# Mutating a minibinder against a bacterial Dabb family protein

The starting design was a 63-residue minibinder that lay along a β-strand of its target, a bacterial Dabb family protein.

Target sequence: MIKHLVFFKFTPETTEAQKQEFQAMLDGLPGKIAEIKSYQAGADVVRSARAFDFALIMDFENLADLEIYAKHEHHLPVVERSKGICAQVASVDFEYA

Starting binder sequence: RSREDLPVRVNVRVMLFDGEVEVPYTDYAESEEDALELAMEYIEAGVEEAERQQREAREEAEQ

In silico complex, binder last:
């Protein structure tokens, strides 16, 4: 199994409407990309000094399925939007039994 | 036992500004919980390193 975590920090110029649209785009991916075995996402609620603003968690069966997701036609618009509204993106992929 | 024999392989990648600066890490952990702790540490380290690289590049461009 692969755990895929992504953390986003929006630019100061990013509006609440843009953030909501971005989350809606992400929330739609499980219905369009079969390789996503599970999905959870949400905004940061603690707001510590070095916190990211938004996080997602996905599970994939293996690295090959993660790669299919990464190149998927429905994922590419999400990547493009993140480039327009995020200052930082951090990702973690860990493999486990 | 080497660290690479641990059951959980962890990849961390920190990117700034459209992927212009990317700082990758790979490590191994005993469990999912330990992998998450490593990830948190690597994310913090990766942000600092990425900001350092970006600052250094900007200073050289201004010279």
């Amino acid at each position: 199994m692969i755990k895929h975590l992504v953390f986003f920090k929006f630019t100061p110029e990013t509006t609440e409407a843009q953030k909501q649209e971005f989350q809606a785009m992400l929330d739609g991916l499980p219905g369009k990309i079969a390789e996503i075995k599970s999905y959870q996402a949400g905004a940061d609620v603690v707001r510590s000094a070095r916190a990211f603003d938004f996080a997602l968690i996905m599970d994939f069966e293996n690295l090959a399925d993660l790669e299919i997701y990464a190149k998927h036609e429905h994922h590419l618009p999400v990547v493009e939007r993140s480039k327009g509204i995020c200052a930082q993106v951090a990702s973690v992929d860990f493999e486990y039994a | 036992r080497s660290r690479e024999d641990l059951p959980v392989r962890v990849n961390v990648r920190v990117m700034l500004f459209d992927g212009e600066v990317e700082v990758p890490y790979t490590d191994y952990a005993e469990s999912e919980e330990d992998a998450l702790e490593l990830a948190m540490e690597y994310i913090e380290a990766g942000v600092e390193e990425a900001e350092r690289q970006q600052r250094e590049a900007r200073e050289e461009a201004e010279q």

The binder's first strand and the loop after it paired with the target through backbone hydrogen bonds, running from binder Arg9 opposite target Glu95 to binder Phe17 opposite target Ala87. The binder's helix rested alongside, with Glu32, Ala35 and Leu36 against target Phe94, Ala39 against target Val92, and Ile43 on a hydrophobic patch formed by target Phe7, Phe52, Ala90 and Val92.

All structures and binding effects described here were predicted by computation rather than measured. Each round was compared with the parent, meaning the best design up to that point.

## Round 1: E32K

E32K was expected to hurt binding, and the starting design stayed the parent. In the binder's helix, Lys32 leaned on target Phe94 just as Glu32 had. The reversed charge may have been unwelcome near target Lys3, though no changed contact showed this.

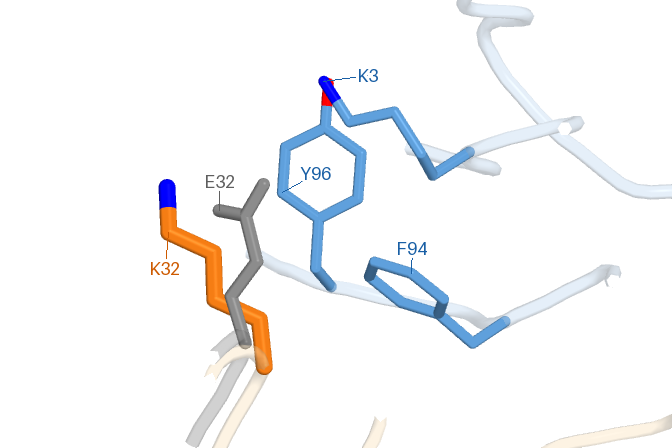
E32K near target Lys3, Phe94 and Tyr96, with the old side chain in gray, the new one in orange and target residues in blue. Dashes in these pictures mark polar contacts in a single prediction; the text goes by what most predictions agree on, which may be fewer bonds.

## Round 2: N11D

N11D was predicted to boost binding greatly, and the variant became the parent. This binder strand position kept its backbone hydrogen bond to target Asp93, while binder Leu36 lost contact with target Phe94. Neither observation explained the gain, and an added negative charge opposite an aspartate would ordinarily seem unfavorable.

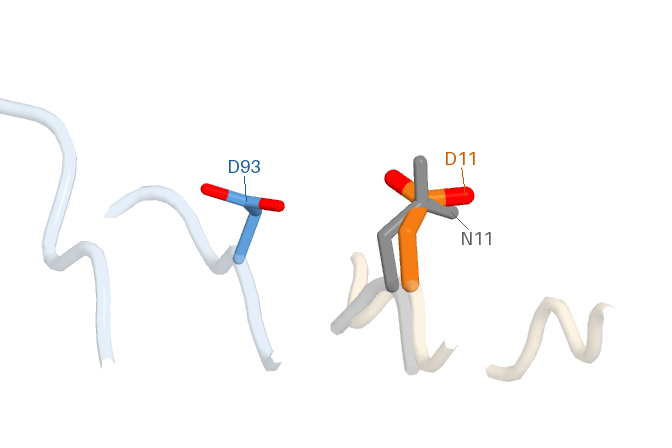
N11D beside target Asp93.

## Round 3: D11T

D11T ranked far worse, so Asp11 was retained. Binder Thr11 preserved the strand pairing with target Asp93 and added a hydrogen bond to that residue's backbone, while binder Leu36 gained contact with target Leu5 and Phe94. Extra contacts, even with a residue as suited to strands as threonine, did not make for a better prediction.

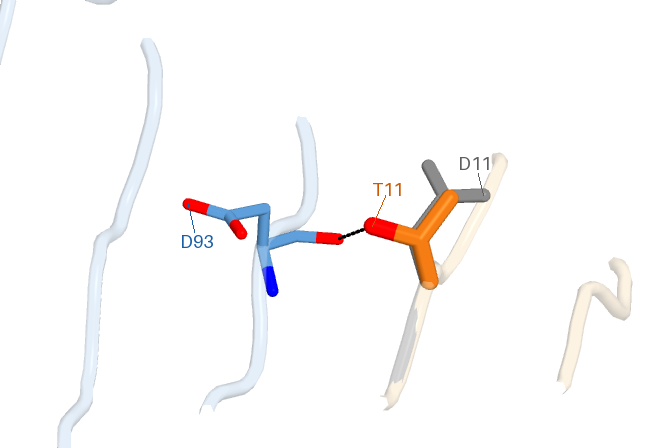
D11T beside target Asp93.

## Round 4: D11E + I43E

D11E + I43E was predicted to impair binding severely and was dropped. The variant had no reliable placement on the target. Glutamate at binder helix position 43 would bring a charge onto the hydrophobic patch that isoleucine had covered, a plausible cause, but the longer side chain at strand position 11 could also have contributed.

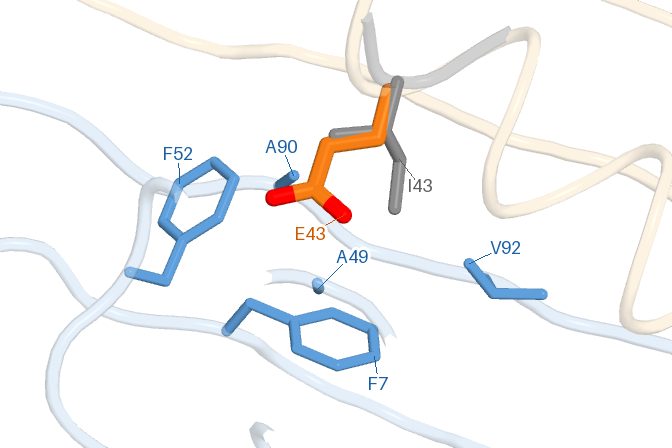
I43E overlaid on the parent's pose, with target Phe7, Ala49, Phe52, Ala90 and Val92.

## Round 5: A39G + I43V

A39G + I43V was predicted to improve binding, and both mutations joined N11D in the new parent. Each shrank a side chain on the binder's helix. Gly39 only grazed target Val92, and Val43 held on to target Phe52 and Ala90 while giving up Phe7 and Val92.

Further along the interface, binder Leu36 gained target Leu5 and Phe94, binder Glu32 traded Phe94 for a hydrogen bond to the backbone of target Ala97, and binder Val10 left Phe94. The smaller residues may have let the helix settle differently, but neither mutation could be credited alone.

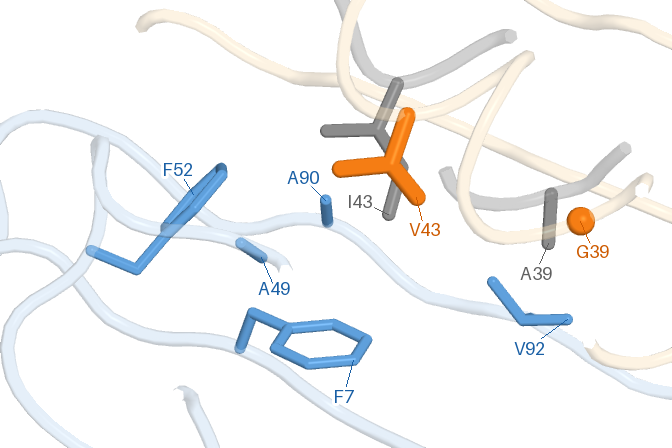
A39G + I43V among target Phe7, Ala49, Phe52, Ala90 and Val92.

## Round 6: D11T

D11T, now on the new parent, ranked far worse and was discarded. The backbone bond to target Asp93 survived. Binder Glu44 gained a salt bridge to target Arg50, while binder Leu36 and Met40 lost target Leu5 and Ala49, respectively. Since Leu36 had gained contacts in round 3, its shift was no common explanation for threonine's poor showing.

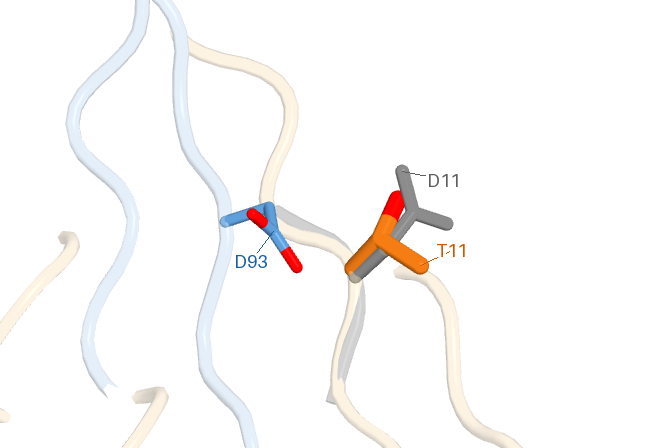
D11T opposite target Asp93.

## Round 7: S2N

S2N left predicted binding essentially unchanged, and the parent stood. Neither serine nor asparagine made lasting contact with the target from this loop at the binder's N-terminus. Binder Glu32 switched from target Ala97 back to Phe94, apparently at little cost.

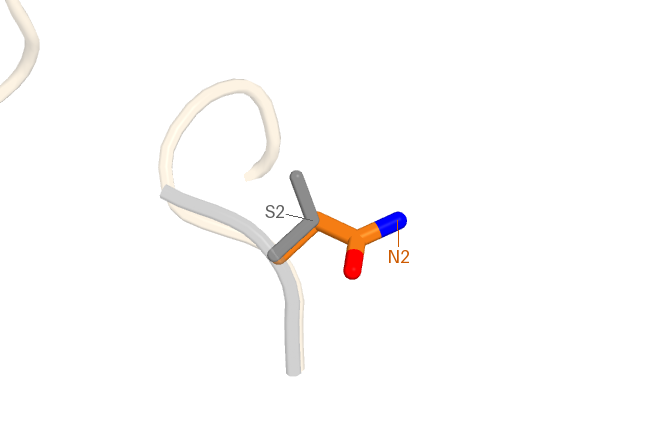
S2N, with no target residue near enough to be drawn.

## Round 8: L36F

L36F ranked about level with the parent and was not adopted. From the binder's helix, phenylalanine covered target Leu5 and Phe94 as leucine had, suggesting that either hydrophobic shape fitted. Binder Met40 exchanged target Ala49 for Val92, and binder Glu32 again moved from target Ala97 to Phe94.

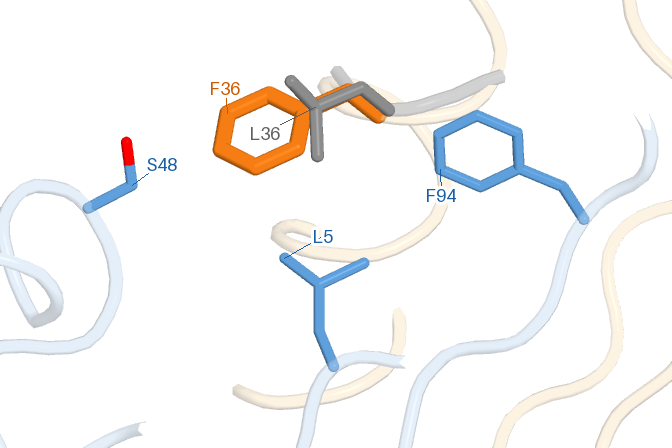
L36F near target Leu5, Ser48 and Phe94.

## Round 9: D11T + E60A

D11T + E60A was expected to hurt binding, and neither mutation was kept. Binder Thr11 still paired with target Asp93, and binder Met40 lost target Ala49. Position 60, late in the binder's helix, had no stable target contact before or after. Earlier rounds made threonine the likelier cause.

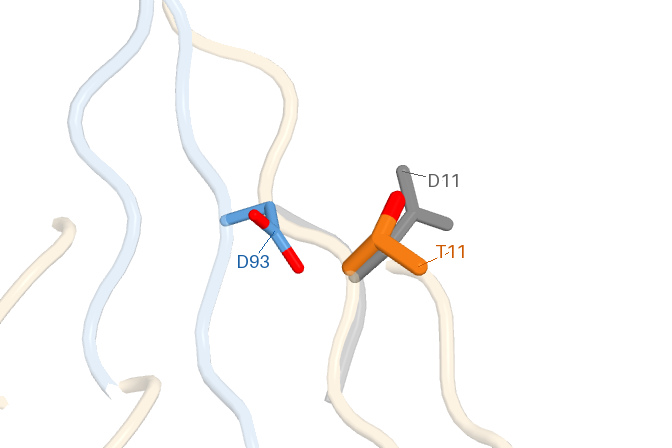
D11T, from the double mutant, beside target Asp93.

## Round 10: E32F + A35P

E32F + A35P was predicted to diminish binding sharply, leaving the parent in place. Binder Glu32 had touched target Tyr96 and bonded to Ala97; Phe32 lost that bond and lay against target Lys3, Phe94 and Tyr96. Binder Pro35 met target Lys3 instead of Phe94, and binder Leu36 and Met40 lost packing, although the strand and adjoining loop gained contacts. Proline lacks the backbone NH that a helix uses and may have distorted this one, but its effect was not isolated.

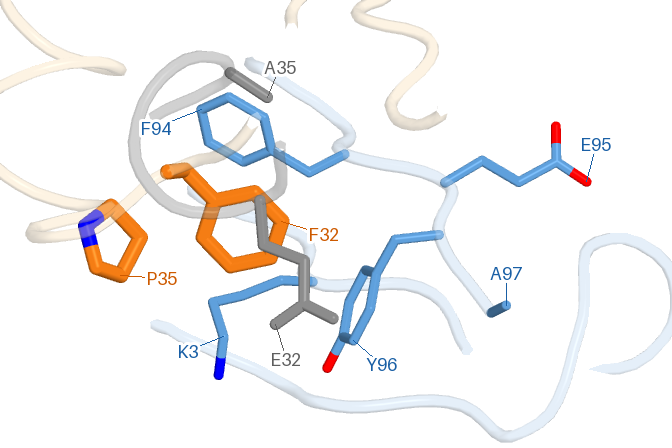
E32F + A35P near target Lys3, Phe94, Glu95, Tyr96 and Ala97.

## Round 11: R9F + V12A

R9F + V12A ranked worse and was set aside. On the binder's strand, Phe9 made a backbone bond to target Glu95, which the parent's Arg9 only brushed, but Ala12 scarcely reached the target Val92 that Val12 had covered. Binder Val10 gained target Phe94, binder Val8, Leu36 and Met40 each lost a contact, and binder Asp11 came close to the like-charged target Asp93. Thinner hydrophobic packing may have outweighed the added pairing.

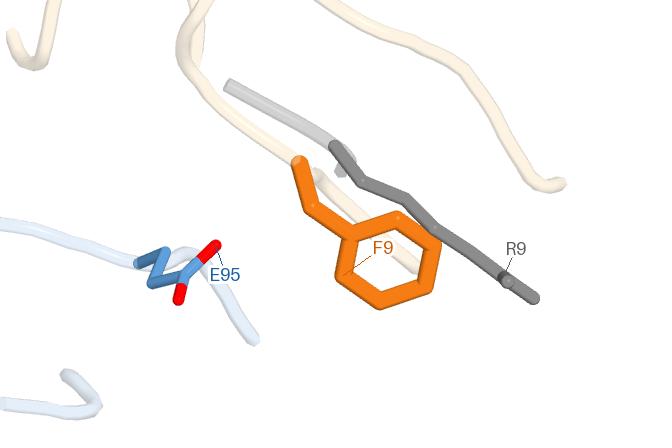
R9F beside target Glu95.

## Round 12: M15L + V43W

M15L + V43W was expected to hurt badly and was not carried forward. No convincing complex emerged. In the parent, binder Met15 had both paired with and rested on target Val89, while binder Val43 sat on target Phe52 and Ala90. Tryptophan was probably too bulky for that site, though the strand mutation may have shared the blame.

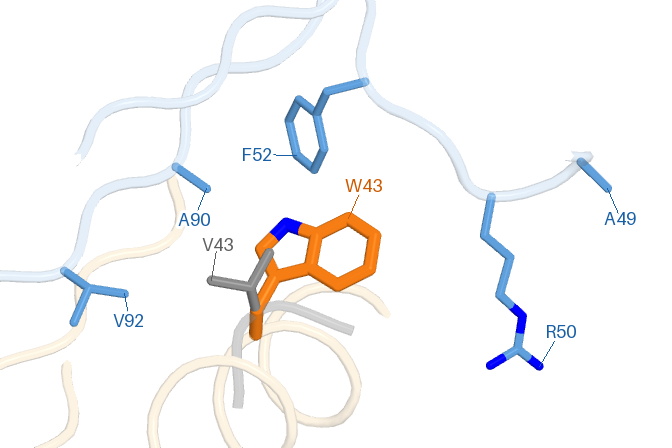
V43W with target Ala49, Arg50, Phe52, Ala90 and Val92.

## Round 13: L16Y

L16Y was predicted to impair binding, so leucine stayed. Both residues lay against target Gln88 from the end of the binder's strand, so the larger ring found no new partner. Binder Glu32 moved from target Ala97 to Phe94, but it had done so in neutral rounds too, leaving the decline unexplained.

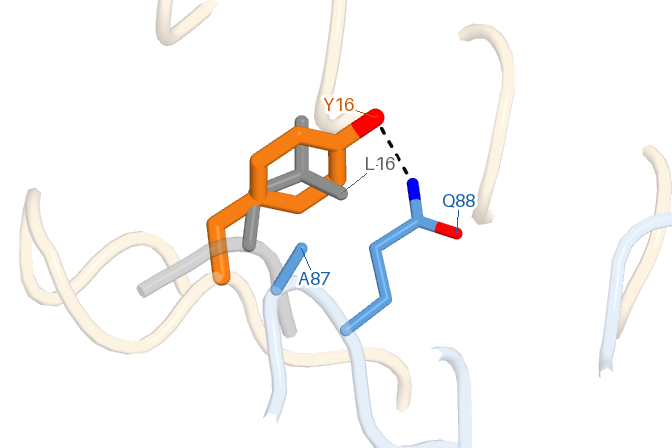
L16Y next to target Ala87 and Gln88.

## Round 14: D11L

D11L ranked worse, and the parent again kept Asp11. The backbone bond to target Asp93 persisted, and the hydrophobic side chain gained nothing there. Binder Leu36 lost target Leu5 and Phe94, and binder Glu32 swapped target Ala97 for Phe94. The contacts still did not reveal why aspartate was preferred.

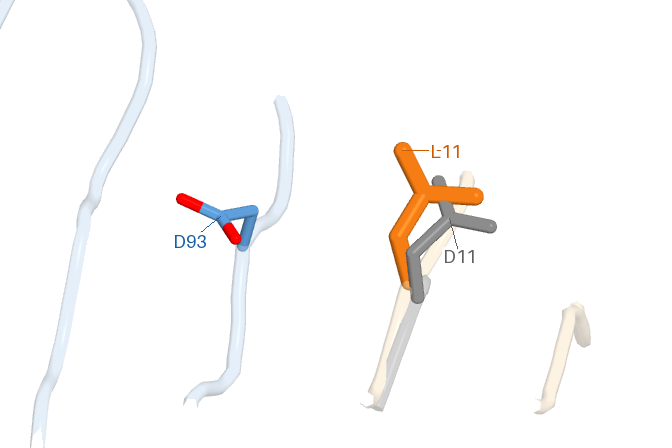
D11L opposite target Asp93.

## Round 15: R9V + M15Y

R9V + M15Y was predicted to diminish binding and was rejected. Binder Val9, like arginine, only skimmed target Asp93, Phe94 and Glu95. Binder Tyr15 kept the backbone bond to target Val89 but lost methionine's side-chain packing, perhaps because a rigid ring adapts less readily. Elsewhere, binder Phe17 gained packing with target Ala87, binder Met40 lost target Ala49, and binder Glu32 shifted from target Ala97 to Phe94. Neither mutation was tested alone.

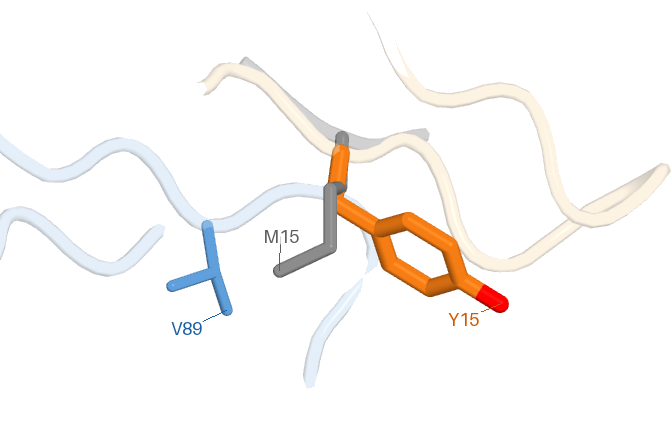
M15Y beside target Val89.

## Round 16: A35I

A35I ranked far worse and was abandoned. The variant could not be placed on the target with confidence. Alanine had tucked against target Phe94 from the binder's helix, and the larger, β-branched isoleucine probably lacked room there.

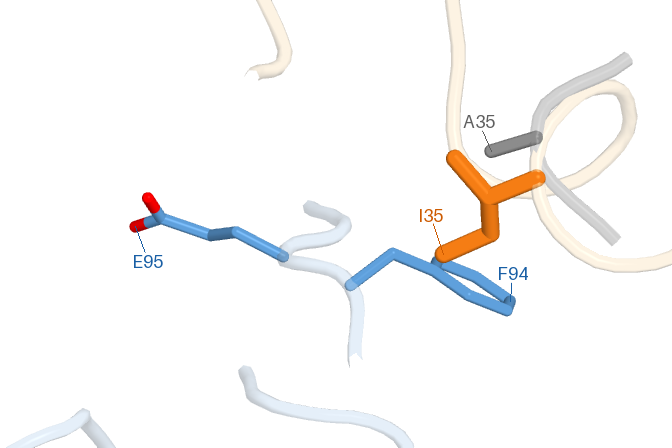
A35I overlaid on the parent's pose, near target Phe94 and Glu95.

## Round 17: V14L + A35Y

V14L + A35Y was predicted to impair binding severely, and the parent was retained. Again there was no dependable bound arrangement. Both mutations enlarged binder residues that faced the target: Val14 on the strand at target Ala90, and Ala35 on the helix at target Phe94. Crowding at position 35 would agree with round 16, although Leu14 may have added to it.

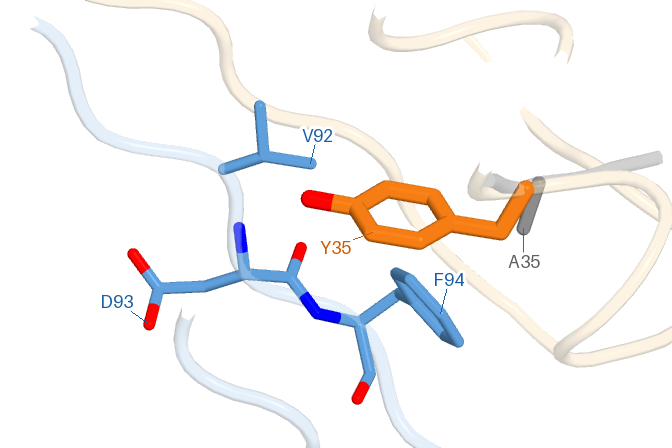
A35Y overlaid on the parent's pose, near target Val92, Asp93 and Phe94.

## The final design and what the target wants

The best design came from round 5 and carried N11D + A39G + I43V. It ranked far better than the start, and its interface was predicted with confidence.

Final binder sequence: RSREDLPVRVDVRVMLFDGEVEVPYTDYAESEEDALELGMEYVEAGVEEAERQQREAREEAEQ

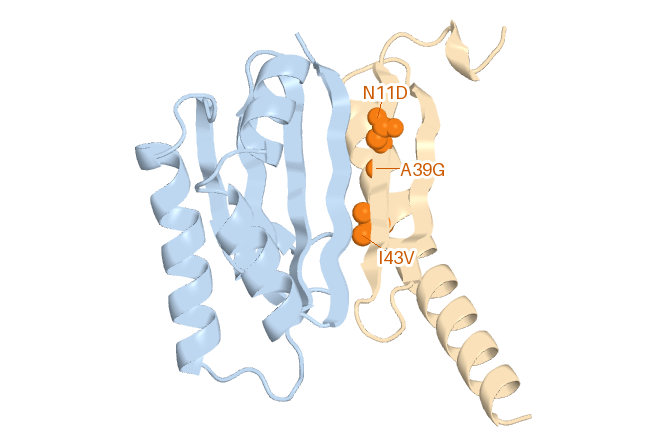
The final complex, with the target in pale blue, the binder in pale orange and the side chains changed from the start as orange spheres.

The predictions favored a binder whose backbone paired with target Asp93, Ser91, Val89 and Ala87, through positions 11, 13, 15 and 17. Hydrophobic side chains supported this pairing: binder Val8, Val12, Val14, Met15 and Leu16 met target Phe94, Val92, Ala90, Val89 and Gln88, respectively, and binder Phe17 lay against target Ser82, Lys83, Cys86 and Val89. At binder position 11, aspartate was preferred to asparagine, threonine and leucine, for reasons the contacts did not show.

On the binder's helix, the predictions favored small residues facing the target's sheet, with alanine at 35 and the pair Gly39 and Val43. Larger hydrophobic residues fitted beside them: leucine or phenylalanine at 36 over target Leu5 and Phe94, and Met40 against target Phe7, Ser48 and Ala49. Glutamate was preferred to lysine at 32.

The clearest thing to avoid was added bulk at binder position 35. Proline there, a charged or very large residue at 43, and alanine at 12 were also suspect, though each appeared only in double mutants. Tyrosine at 16 ranked worse on its own, as did tyrosine at 15 in combination with R9V.